Interviewer: The target is riboflavin kinase from Pentapetalae: MMNSSGSASCCADIKISAVVLDLDGTLLDTENATKSVLKEFLAKYGKNLDKEKEDRKRLGMTLQASAATIVKDYDLPFTPNQFIDEIMPLYRDKWLLARPLPGANRLIKHLHKNGVPFALASNSLREYIDAKISHQEGWNEYFSTILGSDQVKSGKPSPDLLIEAARRMGVDALKCLVIEDSLVGVKAAQAAKMRVVAVPSGSEADCSLLADIVLHSLLEFQPEIWGLPLFDDWVDKALPIEPIYFRILYKTGCVTEVTDDGKSALPCQVSGLYFGWAESGMHRISKVVVGIGLLHHSSTVKRNIQIHMIDEKANEFSDQKMQLELVGYIRRLNSMEVESNNVEILEEDKSIASCGLDQSIFIHHFSAPFNNNGCCVSGEL

The starting design is a 63-residue minibinder: MTEELRRFLERGYTYEQIAENPELRREFLELVRKHSEEAYEKVKRWMDAGIIMSIPFLMDFLA

A model of the two together, with the target as the first chain:
């Protein structure tokens, strides 16, 4: 009865020793980068992409399983291996265009800086993982180990990848945290008896049924829940982020995303209260606050976008396309704001954004011409 | 944890149902507070921040 330290504690002391990260849909937006490849390939053989069939069926599958089902589903005149040989060069070209998902680089750099071991574990072949991350500064050096499905007996939802990652890092599997976007990945974590944070992609909302914690993006990740070192990168209540670019159609009180072929250019992990810059016609650059709400409902995602233009055209309404550049993050939006279709930009949000956008860390990256003829010199007016 | 808190978590509600229903949220947070003031402060902060947690995770945290 005398000593009630950790053993008599009224809550668990959660202490994670290492992190195991998925790649596609968790760290990289490979789905959007490669969204056109299968459609264009099938068109060469007189086949039409069935978007409903593809939205759910292939997420998280191994390459061989995916190829076999595509050949079967579309009655293609290939063996699975022939199909892979024909289509893979097209995929490789697009992988170089995949951008990190919100908060991915932030998390990887944070773990590295604080000496927290972390691994990459993916159902992709190791060679493809290497290609996919080749443009990501530091990633090849930062991971303690990188594992593809060809390096274990069975890929996800088998625990084999995750257990091997823990073994190679020299850590207790029970002290690993898995971060995943897919149901098959969450199942793999459960089978490995590891804690799992889900950041569901597209139609993977069923992850919320099984994961320990569910996030809309890695920007919401709170390492202190897991006994990991705190982030220290907030600046005056705003988080600097790698720029997120997208286009909108702005009209009287209503904002819609400009999409390609009915598909959003943004991954579903882009949600929350942001700020940044808008470029409109005549190359005018304006400060903006943007609320992006997402509701995962079974296999569909509803996106609700609200904007507030700071210090200009506050009462001017025109039908214009705008390029947005989000450079700062303020907070998540709660489910009631999204469900009520009532994303609200608060006065505090506007104040935080206005102060942030005056700071150099939040400057725009649109092409802003300096003096021509080589007069882009520091220290001159 | 107290038997009262355990029975509450075993009623079959999802976390979202608890967090989004004012009566359930109040009842839950009161039970957590009776269990531990430290746990209450953490759980309330996480719920107010909109963090979505599973019931199994909460049971392990509150054990």
């Amino acid at each position: 009865m005398m000593n009630s330290s950790g053993s008599a504690s009224c809550c668990a002391d959660i202490k994670i020793s290492a992190v195991v990260l998925d790649l596609d849909g968790t760290l990289l937006d490979t789905e959007n980068a490669t969204k056109s490849v299968l459609k264009e390939f099938l068109a060469k053989y007189g086949k039409n992409l069935d978007k409903e069939k593809e939205d759910r069926k292939r997420l998280g599958m191994t390459l061989q399983a995916s190829a076999a089902t595509i050949v079967k589903d579309y009655d293609l005149p290939f063996t699975p291996n022939q199909f892979i040989d024909e289509i893979m060069p097209l995929y490789r070209d697009k992988w170089l265009l995949a951008r990190p998902l919100p908060g991915a680089n932030r998390l990887i750099k944070h773990l590295h800086k604080n000496g927290v071991p972390f691994a990459l574990a993916s159902n992709s072949l190791r060679e493809y993982i290497d290609a996919k991350i080749s443009h990501q500064e530091g990633w090849n050096e930062y991971f303690s180990t990188i594992l593809g499905s060809d390096q274990v007996k069975s890929g996800k939802p088998s625990p084999d990848l995750l257990i091997e990652a823990a073994r190679r890092m020299g850590v207790d599997a029970l002290k690993c945290l898995v971060i995943e976007d897919s149901l098959v990945g969450v199942k793999a974590a459960q089978a490995a008896k590891m804690r799992v944070v889900a950041v569901p992609s597209g139609s993977e909302a069923d992850c919320s049924l099984l994961a320990d914690i569910v996030l809309h993006s890695l920007l919401e990740f709170q390492p202190e829940i897991w006994g990991l070192p705190l982030f220290d990168d907030w600046v005056d209540k705003a988080l600097p982020i790698e720029p997120i670019y997208f286009r909108i159609l702005y009209k009287t009180g209503c904002v819609t995303e400009v999409t390609d072929d009915g598909k959003s250019a943004l991954p579903c992990q882009v949600s929350g209260l942001y700020f940044g810059w808008a470029e409109s016609g005549m190359h005018r650059i304006s400060k903006v606050v943007v609320g992006i709400g997402l509701l995962h409902h079974s296999s569909t995602v509803k996106r609700n976008i609200q904007i507030h233009m700071i210090d200009e055209k506050a009462n001017e309404f025109s039908d214009q396309k705008m390029q947005l550049e989000l450079v700062g993050y303020i907070r998540r939006l709660n489910s009631m704001e999204v469900e009520s279709n009532n994303v609200e930009i608060l006065e505090e949000d506007k104040s935080i954004a206005s102060c942030g956008l005056d700071q150099s860390i939040f400057i725009h990256h649109f092409s802003a011409p300096f003096n021509n003829n080589g007069c882009c010199v520091s220290g001159e007016l | 944890m107290t038997e009262e808190l355990r029975r509450f978590l075993e009623r079959g509600y999802t976390y979202e149902q608890i967090a989004e229903n004012p009566e359930l949220r109040r009842e839950f947070l009161e039970l957590v507070r009776k269990h531990s003031e430290e746990a209450y402060e953490k759980v309330k902060r996480w719920m107010d921040a909109g963090i979505i947690m599973s019931i199994p995770f909460l049971m392990d945290f509150l054990a």

How does it sit?

Designer: Its loop residues I52 and S54 pair backbones with target V214 and D212. Binder F57 rests among target I14, D212, I213 and W226, while W46 meets target I225 and D60 forms a salt bridge with target R195. All structures and binding changes here are computed rather than measured.

Interviewer: Is binding preserved with E16→Q, A49→Q and I52→E?

Designer: Preserved and improved, the prediction says. E52 keeps the backbone bond to target V214 and adds a salt bridge with target R332. Q49 hydrogen-bonds to target Q222, while Q16 only grazes target S335. The new polar contacts may outweigh a few lost elsewhere, though no edit is isolated. This becomes the incumbent, the design that further edits build on.

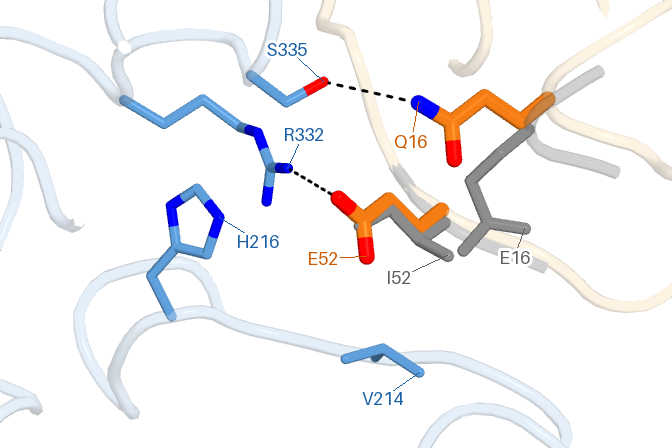
I52→E and E16→Q with target V214, R332 and S335, showing old side chains in gray, new in orange and target residues in blue. Here and below, any dashes link polar atoms that lie close in one sampled model; some don't hold up in repeat predictions, and the text doesn't count them.

Interviewer: Tell me what I51→L does to affinity.

Designer: It greatly raises predicted affinity and is carried forward. Isoleucine only brushes target I213, whereas leucine settles against it, although binder M53 and A39 lose packing. Both are hydrophobic, so branching farther from the backbone probably suits this loop position.

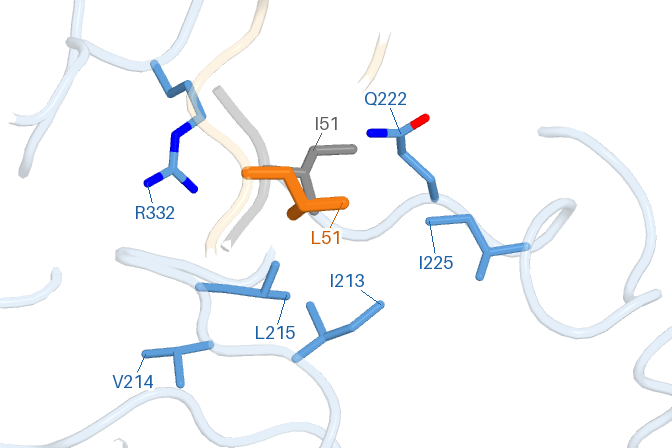
I51→L with target I213, Q222 and R332.

Interviewer: Will L51→V, E52→Y and F57→Y let the binder engage more strongly?

Designer: No, far less strongly in the prediction, with no reliable placement. The step shortens residue 51, removes the charge facing target R332 and adds a hydroxyl at a largely hydrophobic patch. Any of these could be responsible.

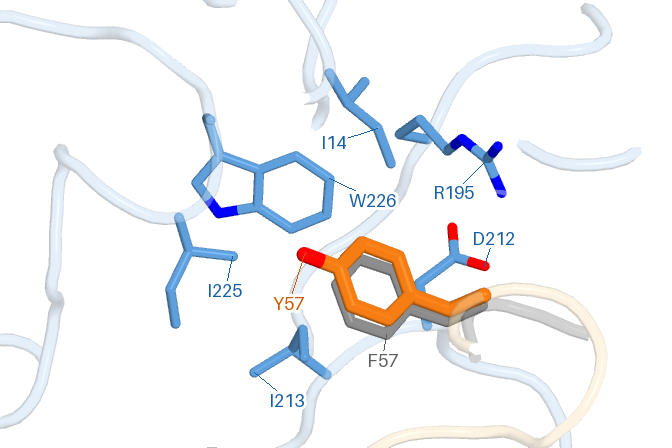
F57→Y with target I14, I213 and W226.

Interviewer: Would E20→Q bind less well than the incumbent?

Designer: No, it is predicted to bind about as well. Glutamine removes a negative charge near target E339 but only skims target S335 and M336. Relieving that repulsion seems insufficient, and E20 stays.

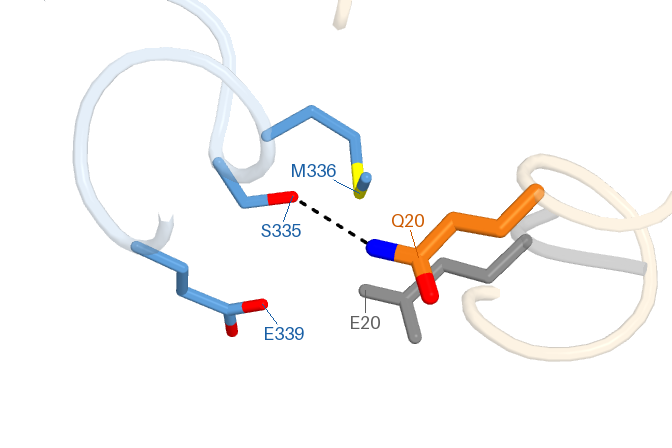
E20→Q with target S335, M336 and E339.

Interviewer: Tell me whether E20→D, E37→K and G50→L together gain or lose affinity.

Designer: They lose much predicted affinity, and no dependable pose emerges. G50's backbone hydrogen-bonds to target R332, and leucine might distort that loop. But D20 remains acidic and K37 reverses a charge at a position without steady contact, so the cause is unresolved.

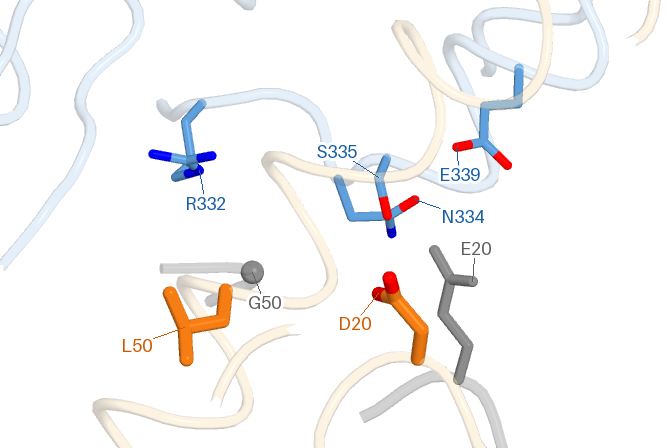
G50→L and E20→D laid onto the earlier pose, with target R332, S335 and E339.

Interviewer: Is binding preserved with Y15→F, E20→R, H35→Y and M53→I?

Designer: Preserved and improved, as modelled. R20 replaces repulsion with a salt bridge to target E339 and lies against target M336. Y35 exchanges a hydrogen bond to target C10 for packing on its neighbor C11. I53 takes over target I213 from binder L51, while F15 makes no steady contact. The credit cannot be divided, and all four enter the incumbent.

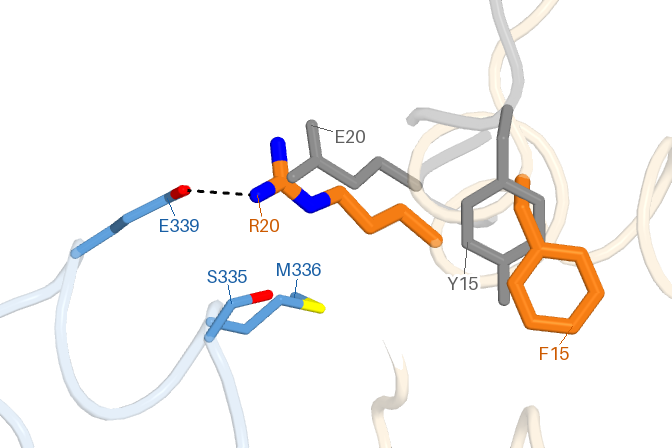
E20→R and Y15→F with target S335, M336 and E339.

Interviewer: What do E52→T, F57→W and A63→Y do to affinity?

Designer: They lower predicted affinity, and the pose shifts. T52 holds target V214 but loses the bridge to target R332. W57 swaps target I14 for target R195, and Y63 reaches target M1. The missing charge or the bulkier ring at 57 may be the cost.

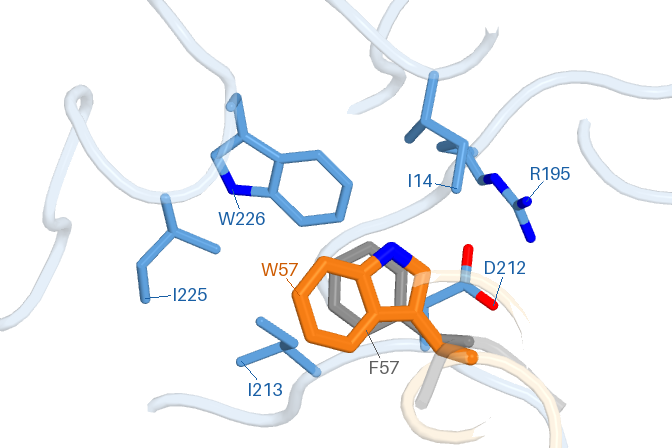
F57→W with target I14, R195, I213 and W226.

Interviewer: Will S36→I, Q49→H, F57→M and A63→V make it engage more strongly?

Designer: No, far weaker binding is expected, with no trustworthy placement. S36 and A63 hardly contact the target, so I suspect the loss of F57's broad aromatic packing or Q49's hydrogen bond to target Q222.

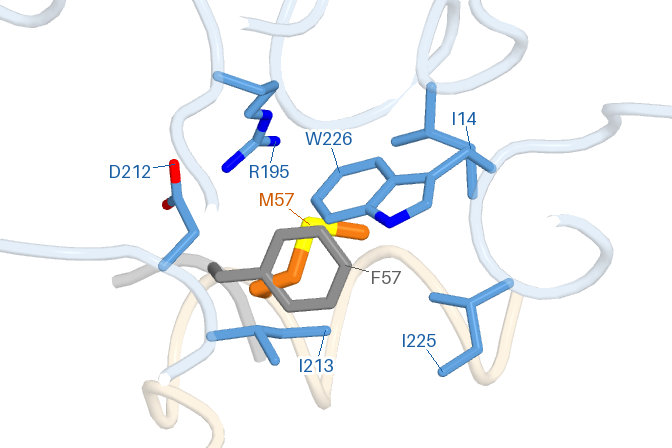
F57→M with target I14, I213, I225 and W226.

Interviewer: Would a variant with R45→N, L51→Q, I53→R and A63→F bind less well?

Designer: Yes, far less well by prediction, and in a different pose. N45 and Q51 lose their contacts with target Q222 and R332. R53 leaves target I213 to pair with target D55, and F63 meets target Y91 and K94. Making two hydrophobic loop residues polar may undermine the original site.

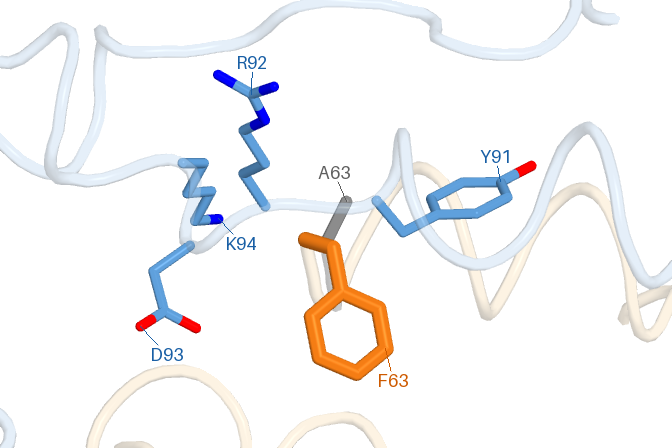
A63→F with target Y91 and K94, the old binder laid onto the new pose.

Interviewer: Does L51→Y gain or lose affinity?

Designer: It loses a great deal of computed affinity. Tyrosine still touches target R332, adds packing on target L215 and Q222, and hydrogen-bonds to target E220 and Q222. However, binder I53 comes off target I213. The large ring may win its contacts at the expense of the loop's fit.

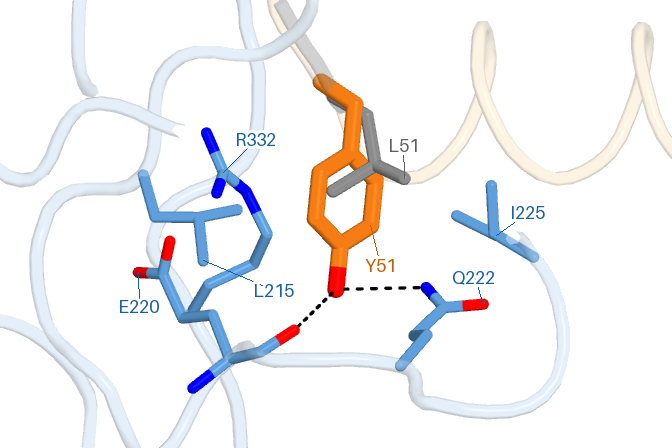
L51→Y with target L215, E220, Q222 and R332.

Interviewer: Is binding preserved with S54→E?

Designer: No, predicted binding is sharply reduced. Backbone pairing with target D212 survives, but serine's additional hydrogen bond to that residue's backbone disappears. Glutamate also brings negative charge beside an aspartate, so a small hydroxyl appears better suited.

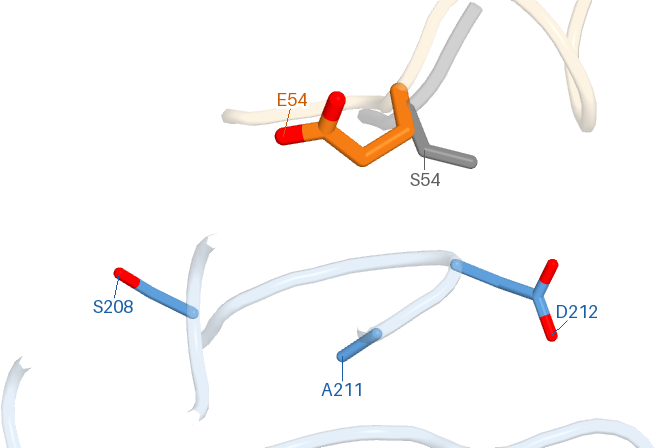
S54→E with target S208, A211 and D212.

Interviewer: Tell me what L51→K does to affinity.

Designer: It lowers modelled affinity steeply, leaving the placement uncertain. Leucine lies against target R332, which would plausibly repel lysine. Considering isoleucine and tyrosine too, this position seems to need both leucine's shape and its nonpolar character.

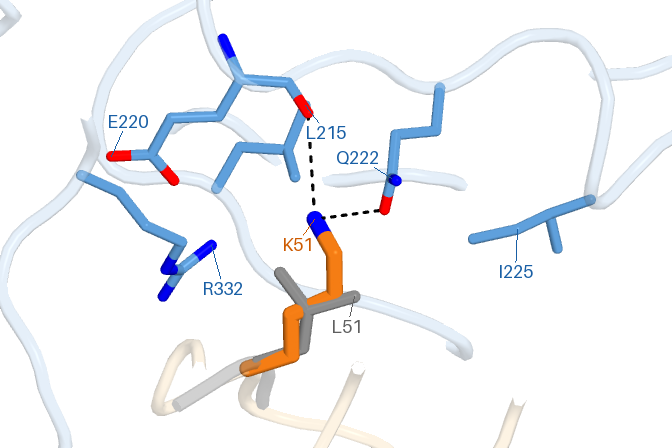
L51→K with target Q222, I225 and R332.

Interviewer: Will S36→T, Q49→M, D60→S and F61→E strengthen engagement?

Designer: No, it is predicted to be much weaker. S60 only hydrogen-bonds to target R195, while E61 takes up the salt bridge and loses the backbone bond to target A12. M49 trades its hydrogen bond for packing, and T36 has no steady contact. Despite gains elsewhere, binder F57 leaves target I14 and I225, suggesting a poorer seat for its helix.

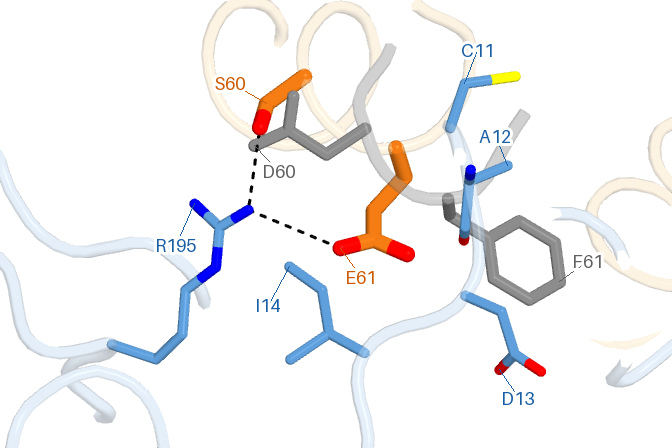
F61→E and D60→S with target A12, I14 and R195.

Interviewer: Would the Q49→Y, E52→S and I53→V variant bind less well than the incumbent?

Designer: Yes, less well, as computed. S52 gives up the bridge to target R332 and the packing on target V214, and the shorter V53 scarcely reaches target I213. Y49's contacts with target E220, Q222 and R332 apparently don't compensate.

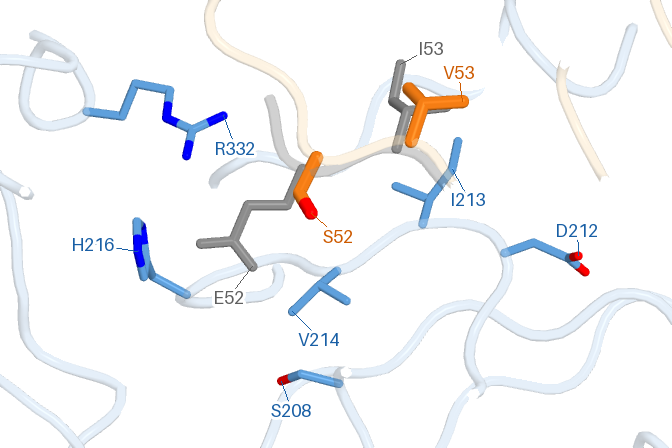
E52→S and I53→V with target I213, V214 and R332.

Interviewer: Tell me whether K42→L, E52→D, I53→T and A63→S gain or lose affinity.

Designer: They lose heavily in the prediction. D52 keeps the charge but not the bridge to target R332, perhaps because it is too short. T53 exchanges packing on target I213 for a hydrogen bond to target D212. L42 and S63 make little or no contact, and binder R20, S54 and D60 lose packing.

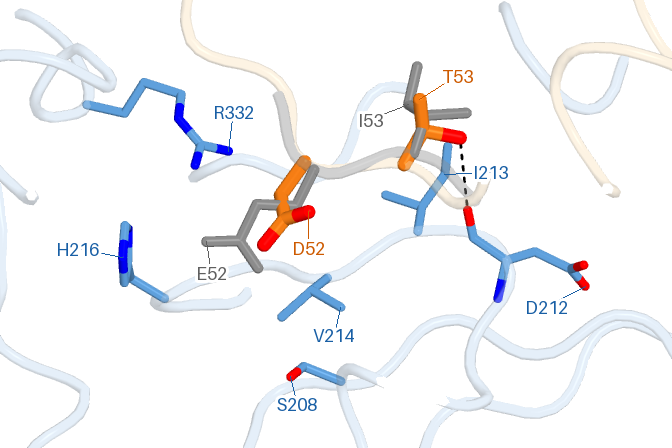
E52→D and I53→T with target D212, I213 and R332.

Interviewer: Which design comes out best overall?

Designer: The incumbent carrying Y15→F, E16→Q, E20→R, H35→Y, A49→Q, I51→L, I52→E and M53→I. Its modelled interface is confident, and it is predicted to bind far better than the start: MTEELRRFLERGYTFQQIARNPELRREFLELVRKYSEEAYEKVKRWMDQGLEISIPFLMDFLA

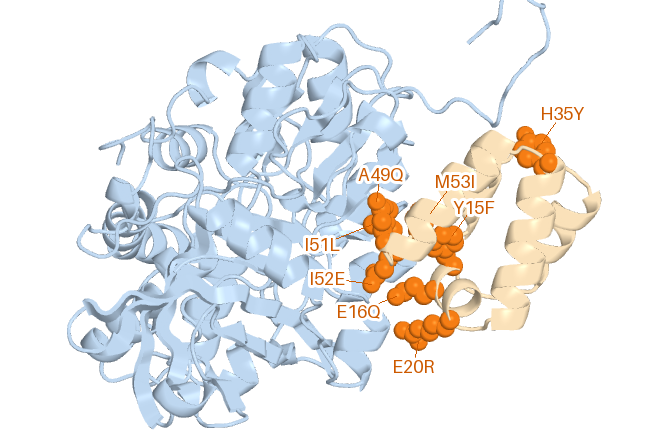
The whole final complex, with the target pale blue, the binder pale orange and side chains that differ from the start as orange spheres.

Interviewer: What does this target want from a binder?

Designer: The predictions favor a loop that pairs backbones with target D212 and V214. Single edits give the clearest support to leucine at binder position 51 and serine at 54. Grouped edits suggest glycine at 50, glutamate at 52 to reach target R332, isoleucine at 53 against target I213, and phenylalanine at 57 on the hydrophobic patch. Around these, they favor binder R20, Q49 and D60 facing target E339, Q222 and R195, respectively.

They argue against tyrosine or lysine at 51 and glutamate at 54, and more tentatively against shortening 52 or 53 or replacing F57. Extra contacts offer no assurance when they displace existing packing.